Our target was a hemerythrin-like domain-containing protein from Planotetraspora thailandica. The site was a largely helical surface, with hydrophobic side chains beside a cluster of histidines and glutamates.

The target sequence: MDVVRGVGESDVNRAGQVADHIEFISGVLHGHHAAEDALLWPKLLDRGSDDVAAVVHVMEGQHEAIDEANQGIKKELDPWCGTAAVRHRDGLAGALERLNSALVEHTALEEERILPLAEKYSPRVYASYAKRLYGTPTPPRSTV

The starting binder, a 76-residue minibinder: MEDLLLRLLEILLRRASSLARIFRKWMQSAEDDDDDFDDDDDDDFDDKEIREFYRYASEQLEKLKEHFKYFKKFVQ

The predicted pose of the binder on its target:
């Protein structure tokens, strides 16, 4: 039985445990994609061909779909944690199915088209990406 | 068949592993050469930042592996 759909009505303790797993997943996705949108896509667009630009455009759209799925998850997760109500559980399961479908497509395209490019690019491009992923310039930021 | 959350976690683990592999390669490459080119803008922290990001990515990968094991016990 599906872990989410297997949580009984009013079983708030189990709903909380499942919610912890879901929040972990959502947080990992958000951080990864925010860095790609802010750092990696601009670098690939700046240095890539029209073919690369087309792939990046598709990837940006897939991030929007994943973000929408994550928003749908959060909308159901908060009330579900407090109640274990079946309607929120079922809405949550539907949102997770949408996330899974979008993520499968996204990851397949990423592995086919993006990862080879990342292996080809210099550490300079990579350093810019990592800098944005961690949010802020290091202490040397003042040296510019 | 497979649980939906398990499938999602497997995807996350695969992505994190790929990212850590790329970081490691770039960390080794950055130690080797570069620098002479234009060392005045973002380049000041390339080597150190790449190492810090690889360490951070490795820690995220380990957290994912640990969470994956925890989740598998949770679903039995």
């Amino acid at each position: 039985m599906d872990v989410v759909r297997g949580v009984g009505e009013s079983d708030v303790n189990r709903a909380g445990q499942v919610a912890d797993h879901i929040e972990f997943i959502s947080g990992v996705l958000h951080g990864h994609h925010a860095a790609e949108d802010a750092l990696l896509w601009p670098k690939l667009l700046d240095r890539g061909s029209d073919d690369v630009a087309a792939v990046v455009h598709v990837m940006e759209g897939q991030h929007e779909a994943i973000d929408e799925a994550n928003q749908g998850i959060k909308k159901e997760l908060d009330p579900w944690c407090g109640t274990a109500a079946v309607r929120h559980r079922d809405g949550l399961a539907g949102a997770l199915e949408r996330l899974n479908s979008a993520l499968v497509e996204h990851t397949a395209l990423e592995e086919e088209r993006i990862l080879p490019l990342a292996e080809k690019y210099s550490p300079r491009v990579y350093a810019s990406y990592a800098k944005r992923l961690y949010g802020t310039p290091t202490p040397p930021r003042s040296t510019v | 068949m497979e649980d939906l959350l398990l499938r999602l976690l497997e995807i996350l683990l695969r992505r994190a592993s790929s990212l850590a592999r790329i970081f490691r390669k770039w960390m080794q490459s950055a130690e080797d050469d570069d620098d002479d080119f234009d060392d005045d803008d973002d380049d000041d922290f390339d080597d150190k930042e790449i190492r810090e990001f690889y360490r951070y990515a490795s820690e995220q990968l380990e957290k994912l592996k640990e969470h994956f094991k925890y989740f598998k016990k949770f679903v039995q």

All structures here were modeled, so every effect on binding is a prediction, not a measurement. The binder had two helices joined by an acidic loop, and its first helix laid a row of leucines against the target. Each round was compared with the best design so far, the parent.

## Round 1

We began with Phe23Met, Asp44Asn and Phe71Arg, and the predicted outcome was a steep decline in binding. The binder's Phe23 had rested on target Tyr126, a contact methionine did not hold. Arg71 kept the phenylalanine's contact with target His21 but lost Val3, while position 44 made no lasting contact either way. The binder shifted, and its Asp3 also left target Val3. Losing aromatic packing may have hurt, but the substitutions could not be judged separately.

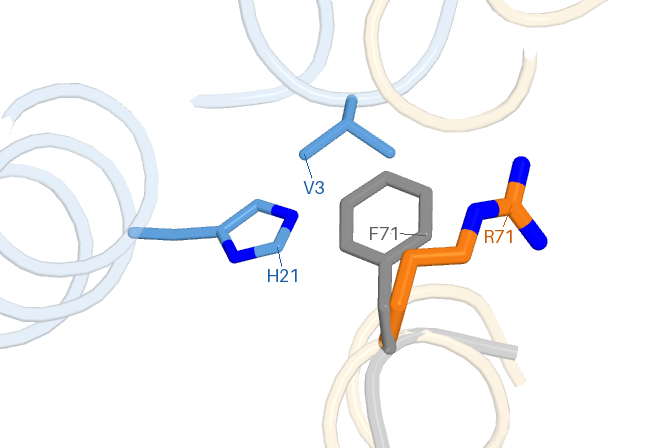
Phe71Arg near target Val3 and His21, with the old side chain gray, the new one orange and target residues blue. The close-ups each come from a single predicted structure, whose polar contacts are dashed; the discussion ignores those that don't recur across predictions.

## Round 2

With Ile22Asp, the modeled binder badly underperformed the parent. The isoleucine had packed against target Glu119 and Tyr126, whereas aspartate only grazed Tyr126. The binder moved, breaking the salt bridge from its Arg21 to Glu119. Presumably the short acid both filled the space poorly and repelled the glutamate.

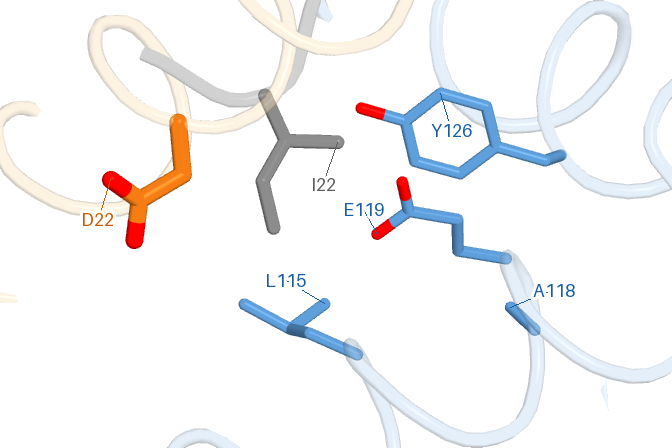
Ile22Asp beside target Leu115, Ala118, Glu119 and Tyr126.

## Round 3

Adding Leu5Phe, Phe23Ile and His67Asn was expected to make binding much weaker. On the target, Phe5 kept the leucine's partners, Val4, Ile22 and Leu96, and added Val18. The binder's Ile23 lost target Tyr126, and Asn67 still hydrogen-bonded to target His21 but no longer packed on it. The pose shifted, perhaps because the larger ring at position 5 crowded its pocket, though nothing isolated that effect.

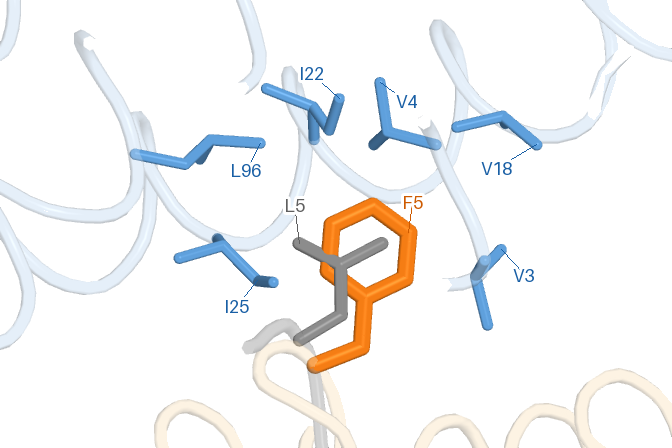
Leu5Phe among target Val4, Val18, Ile22 and Leu96.

## Round 4

The Tyr70Lys substitution helped predicted binding, and this design became the parent. The tyrosine, on the second helix, had leaned on target His21, while lysine held no contact. As the binder resettled, its Ile22 reached target Leu115, and its Ala30 and Asp47 reached Tyr126. The benefit may have come from that repositioning.

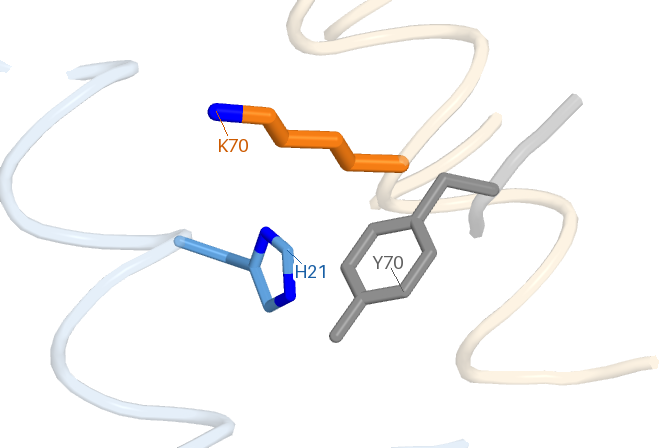
Tyr70Lys near target His21.

## Round 5

On the prediction, Asp32Glu made binding about the same, so the parent stayed. Neither acid, at this first-helix position, engaged the target consistently. The pose shifted and the newly gained contacts with target Tyr126 disappeared, suggesting that they had contributed little.

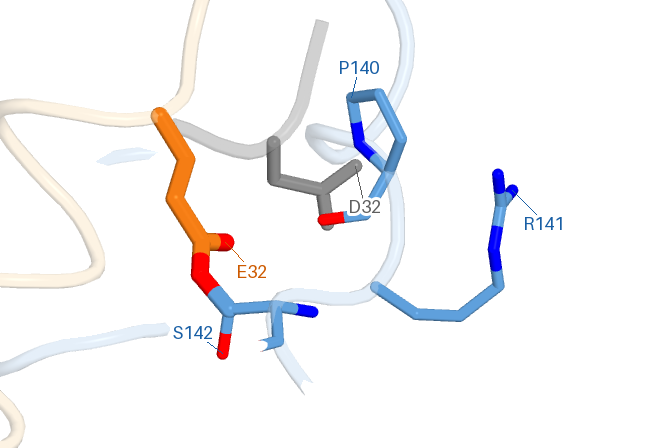
Asp32Glu and target Pro140, Arg141 and Ser142, with the old binder laid onto the new pose.

## Round 6

Next came Arg15Gln, Asp46Glu and Leu64Val, and the computed outcome was an improvement. All three were carried forward. The binder's Arg15 had reached into the target's histidine cluster and formed salt bridges with Glu36 and Glu110. Glutamine gave those up, packing on target His32 and hydrogen-bonding to Thr107. In the loop, Glu46 gained a salt bridge with target Arg47, while Val64 kept the leucine's contacts with target Phe24 and Val28.

The binder also shifted, bringing its Ile11 onto target Val104 and its Ile22 onto Leu40. No single substitution could take the credit, but the arginine's salt bridges were evidently dispensable.

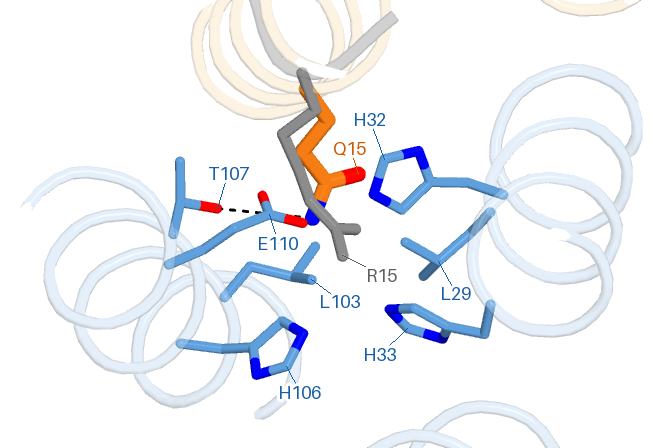
Arg15Gln among target His32, His33, Thr107 and Glu110.

## Round 7

With Ile11Leu, the modeled binder performed like the parent, which was retained. Both isomers packed against target Leu103, Val104 and Thr107. This patch seemed to accept a medium-sized hydrophobic side chain with either branching.

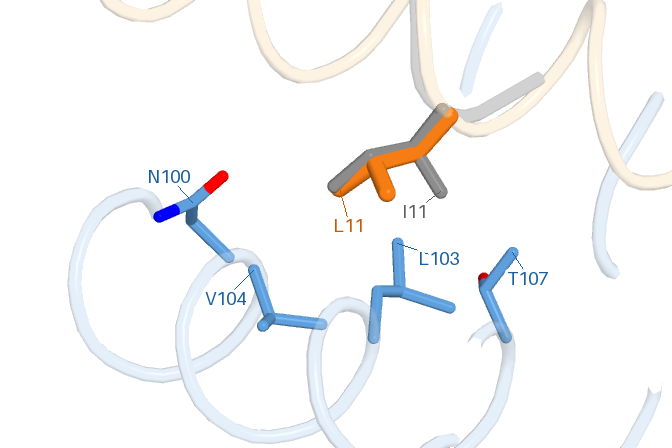
Ile11Leu against target Leu103, Val104 and Thr107.

## Round 8

Adding Leu9Arg, Leu12Arg and Asp38Glu was expected to weaken binding sharply. The binder's Leu9 had covered target Phe24 and Ile25, and its Leu12 had covered Ile25, Val28 and Leu29; Asp38 lay in the loop without a regular partner. The variant could not be placed reliably, so its contacts were unknown. Burying charged arginines against that oily surface was the likeliest problem.

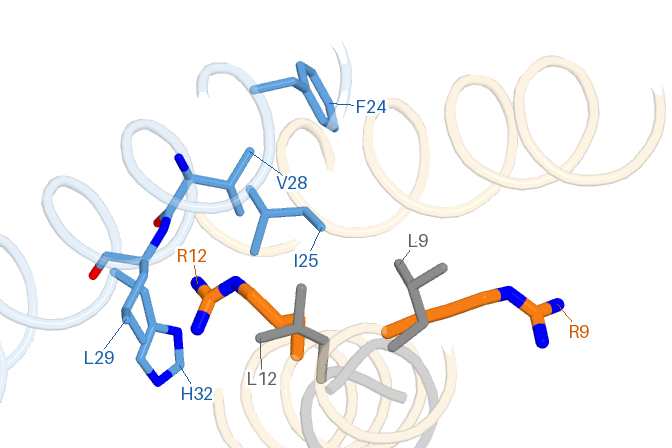
Leu12Arg and Leu9Arg with target Phe24, Ile25, Val28 and Leu29.

## Round 9

The Ala30Leu substitution was neutral for predicted binding and was not kept. The alanine had no stable contact in this parent, and leucine reached target Pro123. Extra packing at this edge apparently offered little.

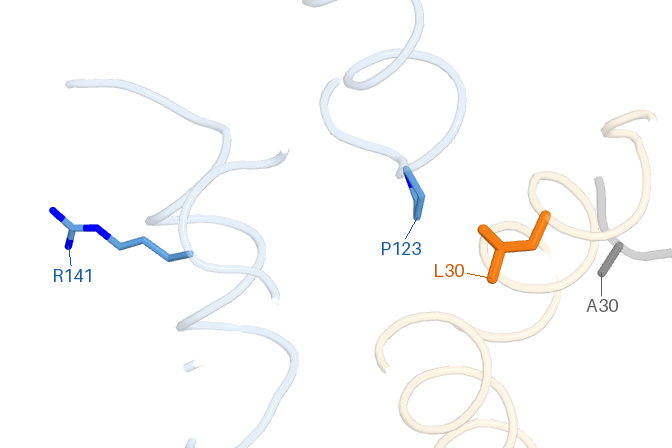
Ala30Leu near target Pro123 and Arg141.

## Round 10

On the prediction, Leu5Val, Leu8Arg and Leu12Arg made binding far weaker. The binder's Leu5 had nestled among target Val4, Ile22, Ile25 and Leu96, and its Leu8 against Ile25, Leu99 and Asn100. The variant took a different pose, with Val5 on target Asn100 and Arg8 on Val104. Its Arg12 left the hydrophobic patch to hydrogen-bond with the target's histidines and pair with Glu36 and Glu110. Those polar contacts apparently could not replace the leucine packing.

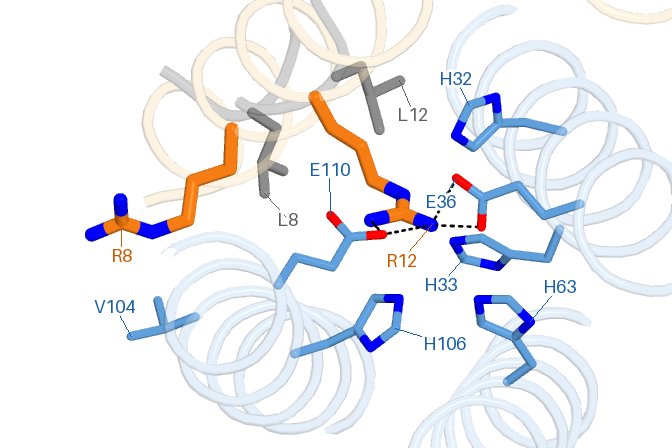
Leu12Arg and Leu8Arg near target His32, His33, Glu36, Val104 and Glu110, with the old binder laid onto the new pose.

## Round 11

We then had Ser29Asp, and the computed outcome was essentially no change, so the parent stood. The serine had hydrogen-bonded to target Arg124; aspartate still packed there but bonded to Ser122. The binder's Asp32 gained a salt bridge to Arg124 while its Lys25 lost one to target Glu119, possibly an even trade.

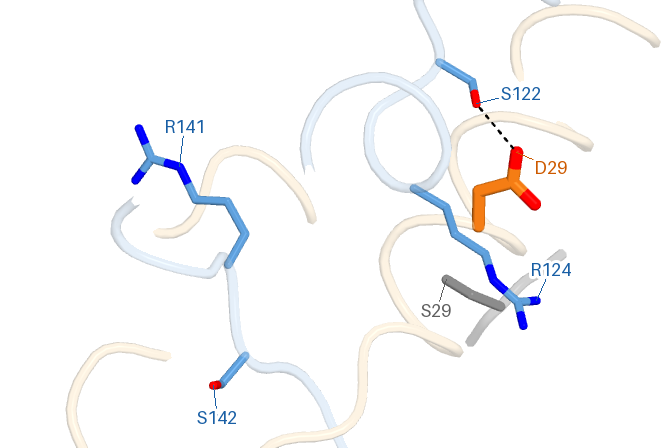
Ser29Asp beside target Ser122 and Arg124.

## Round 12

With Gln15Ile, Ser29Gly and Phe71Leu, the modeled binder roughly matched the parent and did not replace it. Ile15 kept target His32 and traded the hydrogen bond to Thr107 for packing. Gly29 let go of target Arg124, and Leu71 took the phenylalanine's place on target His21. Unless opposing effects canceled, neither lost hydrogen bond mattered much.

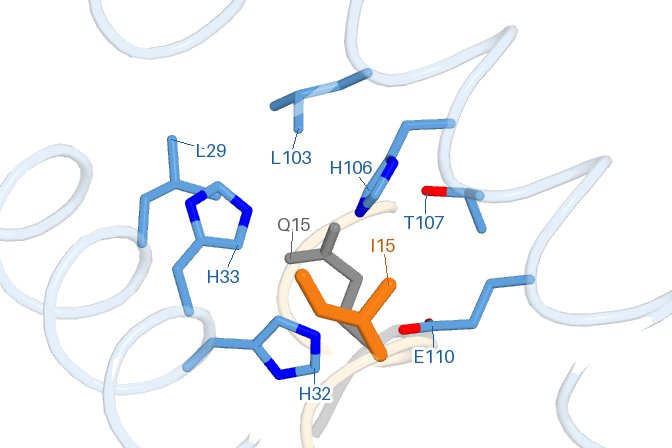
Gln15Ile among target His32, His33 and Thr107.

## Round 13

Adding Phe23Lys, Ser29Asp and His67Gly was expected to make binding tighter, and this became the parent. Lys23 gave up the phenylalanine's contact, by then with target Leu39, and Asp29 moved from target Arg124 to Ser122. Gly67 lost the histidine's hydrogen bond to target His21 and only brushed Phe24. In the shifted pose, the binder's Gln15 bonded to target His33, its Arg21 packed on Leu115, and its Asp47 paired with Lys43, although the salt bridges from its Lys25 and Glu46 were lost.

Since Ser29Asp alone had been neutral, the gain probably needed at least one of the other substitutions. Removing rings may have let the helices settle better.

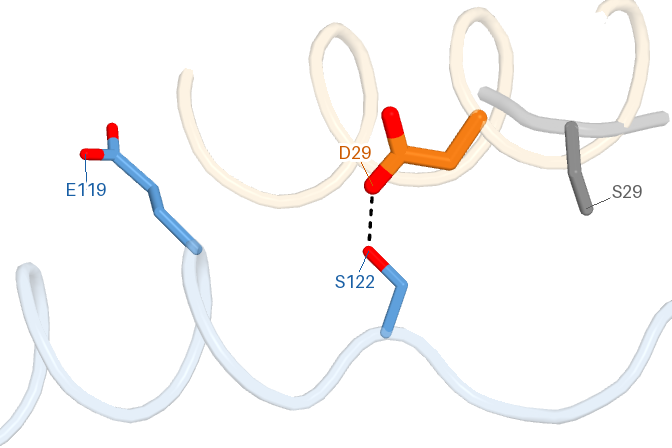
Ser29Asp near target Glu119 and Ser122, with the old binder laid onto the new pose.

## Round 14

The Leu8Asp, Leu12Tyr and Glu46Asp substitutions hurt predicted binding severely. No trustworthy pose emerged. In the parent, both leucines had packed around target Ile25, while Glu46 no longer had a partner. An acid at binder position 8 would be costly to bury, and tyrosine at 12 may have been too bulky; either could have disrupted the core.

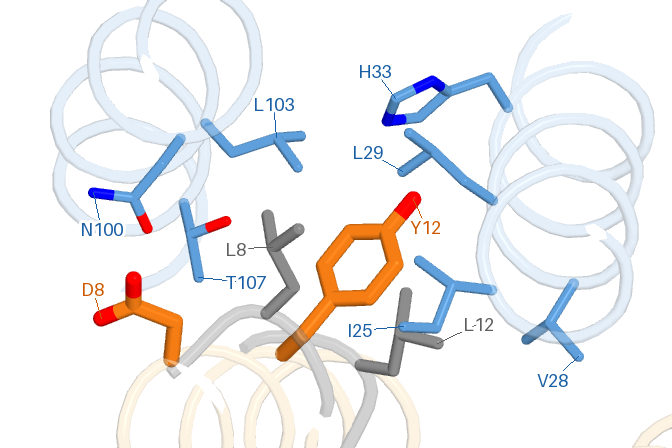
Leu12Tyr and Leu8Asp near target Ile25, Val28, Leu29 and Asn100, with the variant laid onto the earlier design's pose.

## Round 15

On the prediction, Ala16Ile, Ala30Leu and Asp33Leu made binding much weaker. Ile16 newly reached target His32, Leu30 moved from target Val125 to Pro123, and Leu33 packed on Pro123 and Ala127 where aspartate had only skimmed Val125. Meanwhile, the binder's Arg21 lost target Leu115 and Glu119, and its Leu4 lost Asn100. Ala30Leu had been harmless in an earlier parent, so crowding at position 16 was one possibility, but the contacts did not clearly explain so large a drop.

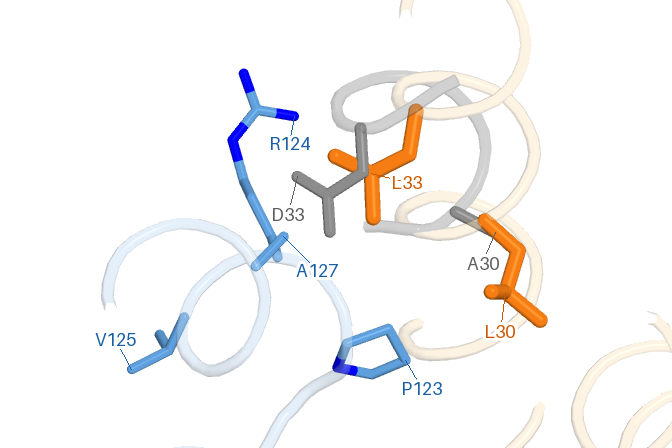
Asp33Leu and Ala30Leu beside target Pro123, Val125 and Ala127.

## Round 16

Here the substitutions were Leu4Ile, Leu9Phe and Ser18Leu, and the predicted outcome was no real change, leaving the parent in place. Ile4 kept target Leu96, Glu97 and Asn100, and Phe9 kept target Phe24 and Ile25. At position 18, the contact moved from target Leu115 to Glu110 and Glu111. Staying hydrophobic at positions 4 and 9 seemed to preserve the fit.

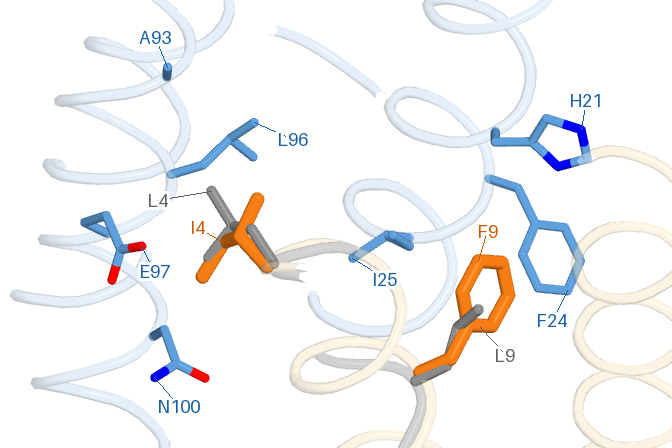
Leu4Ile and Leu9Phe against target Phe24, Ile25, Leu96, Glu97 and Asn100.

## What this target wants

The best design came from round 13 and carried Arg15Gln, Phe23Lys, Ser29Asp, Asp46Glu, Leu64Val, His67Gly and Tyr70Lys. It had a confidently modeled interface and was predicted to bind far better than the start.

Its sequence: MEDLLLRLLEILLRQASSLARIKRKWMQDAEDDDDDFDDDDDDDFEDKEIREFYRYASEQLEKVKEGFKKFKKFVQ

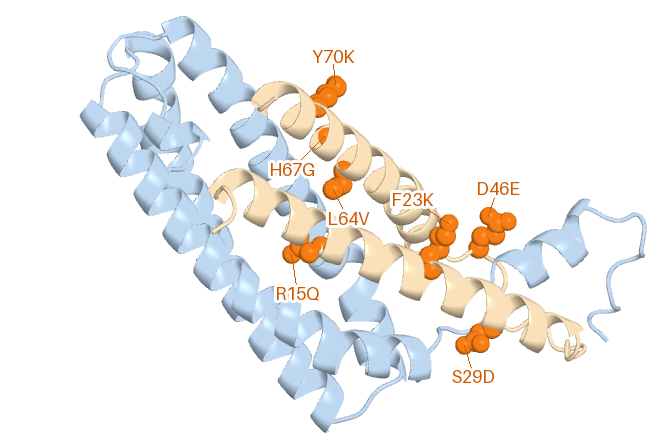
The final complex, with the target pale blue, the binder pale orange and side chains that differ from the start as orange spheres.

The predictions favored a hydrophobic stripe on the binder's first helix, at positions 4, 5, 8, 9, 11 and 12, covering the target around Ile25, Leu96 and Leu103. Similar hydrophobic residues were tolerated at 4, 9 and 11, while leucine remained the safest choice at 5, 8 and 12. Farther along, the binder's Ile22 and Trp26 packed near target Leu40 and Ala118, flanked by salt bridges from its Arg14 and Arg21 to Glu111 and Glu119. Position 15, facing the target's histidines, accepted neutral glutamine or isoleucine.

On the second helix, Phe53, Tyr56, Phe71 and Phe74 supplied aromatic packing, although the last three were not shown to be essential, and Phe53 was never varied. The preferred design did without rings at 23, 67 and 70. Above all, the predictions argued against putting charge into the leucine stripe or an acid at position 22, and gave no reward for extra hydrophobic bulk around positions 16, 30 and 33.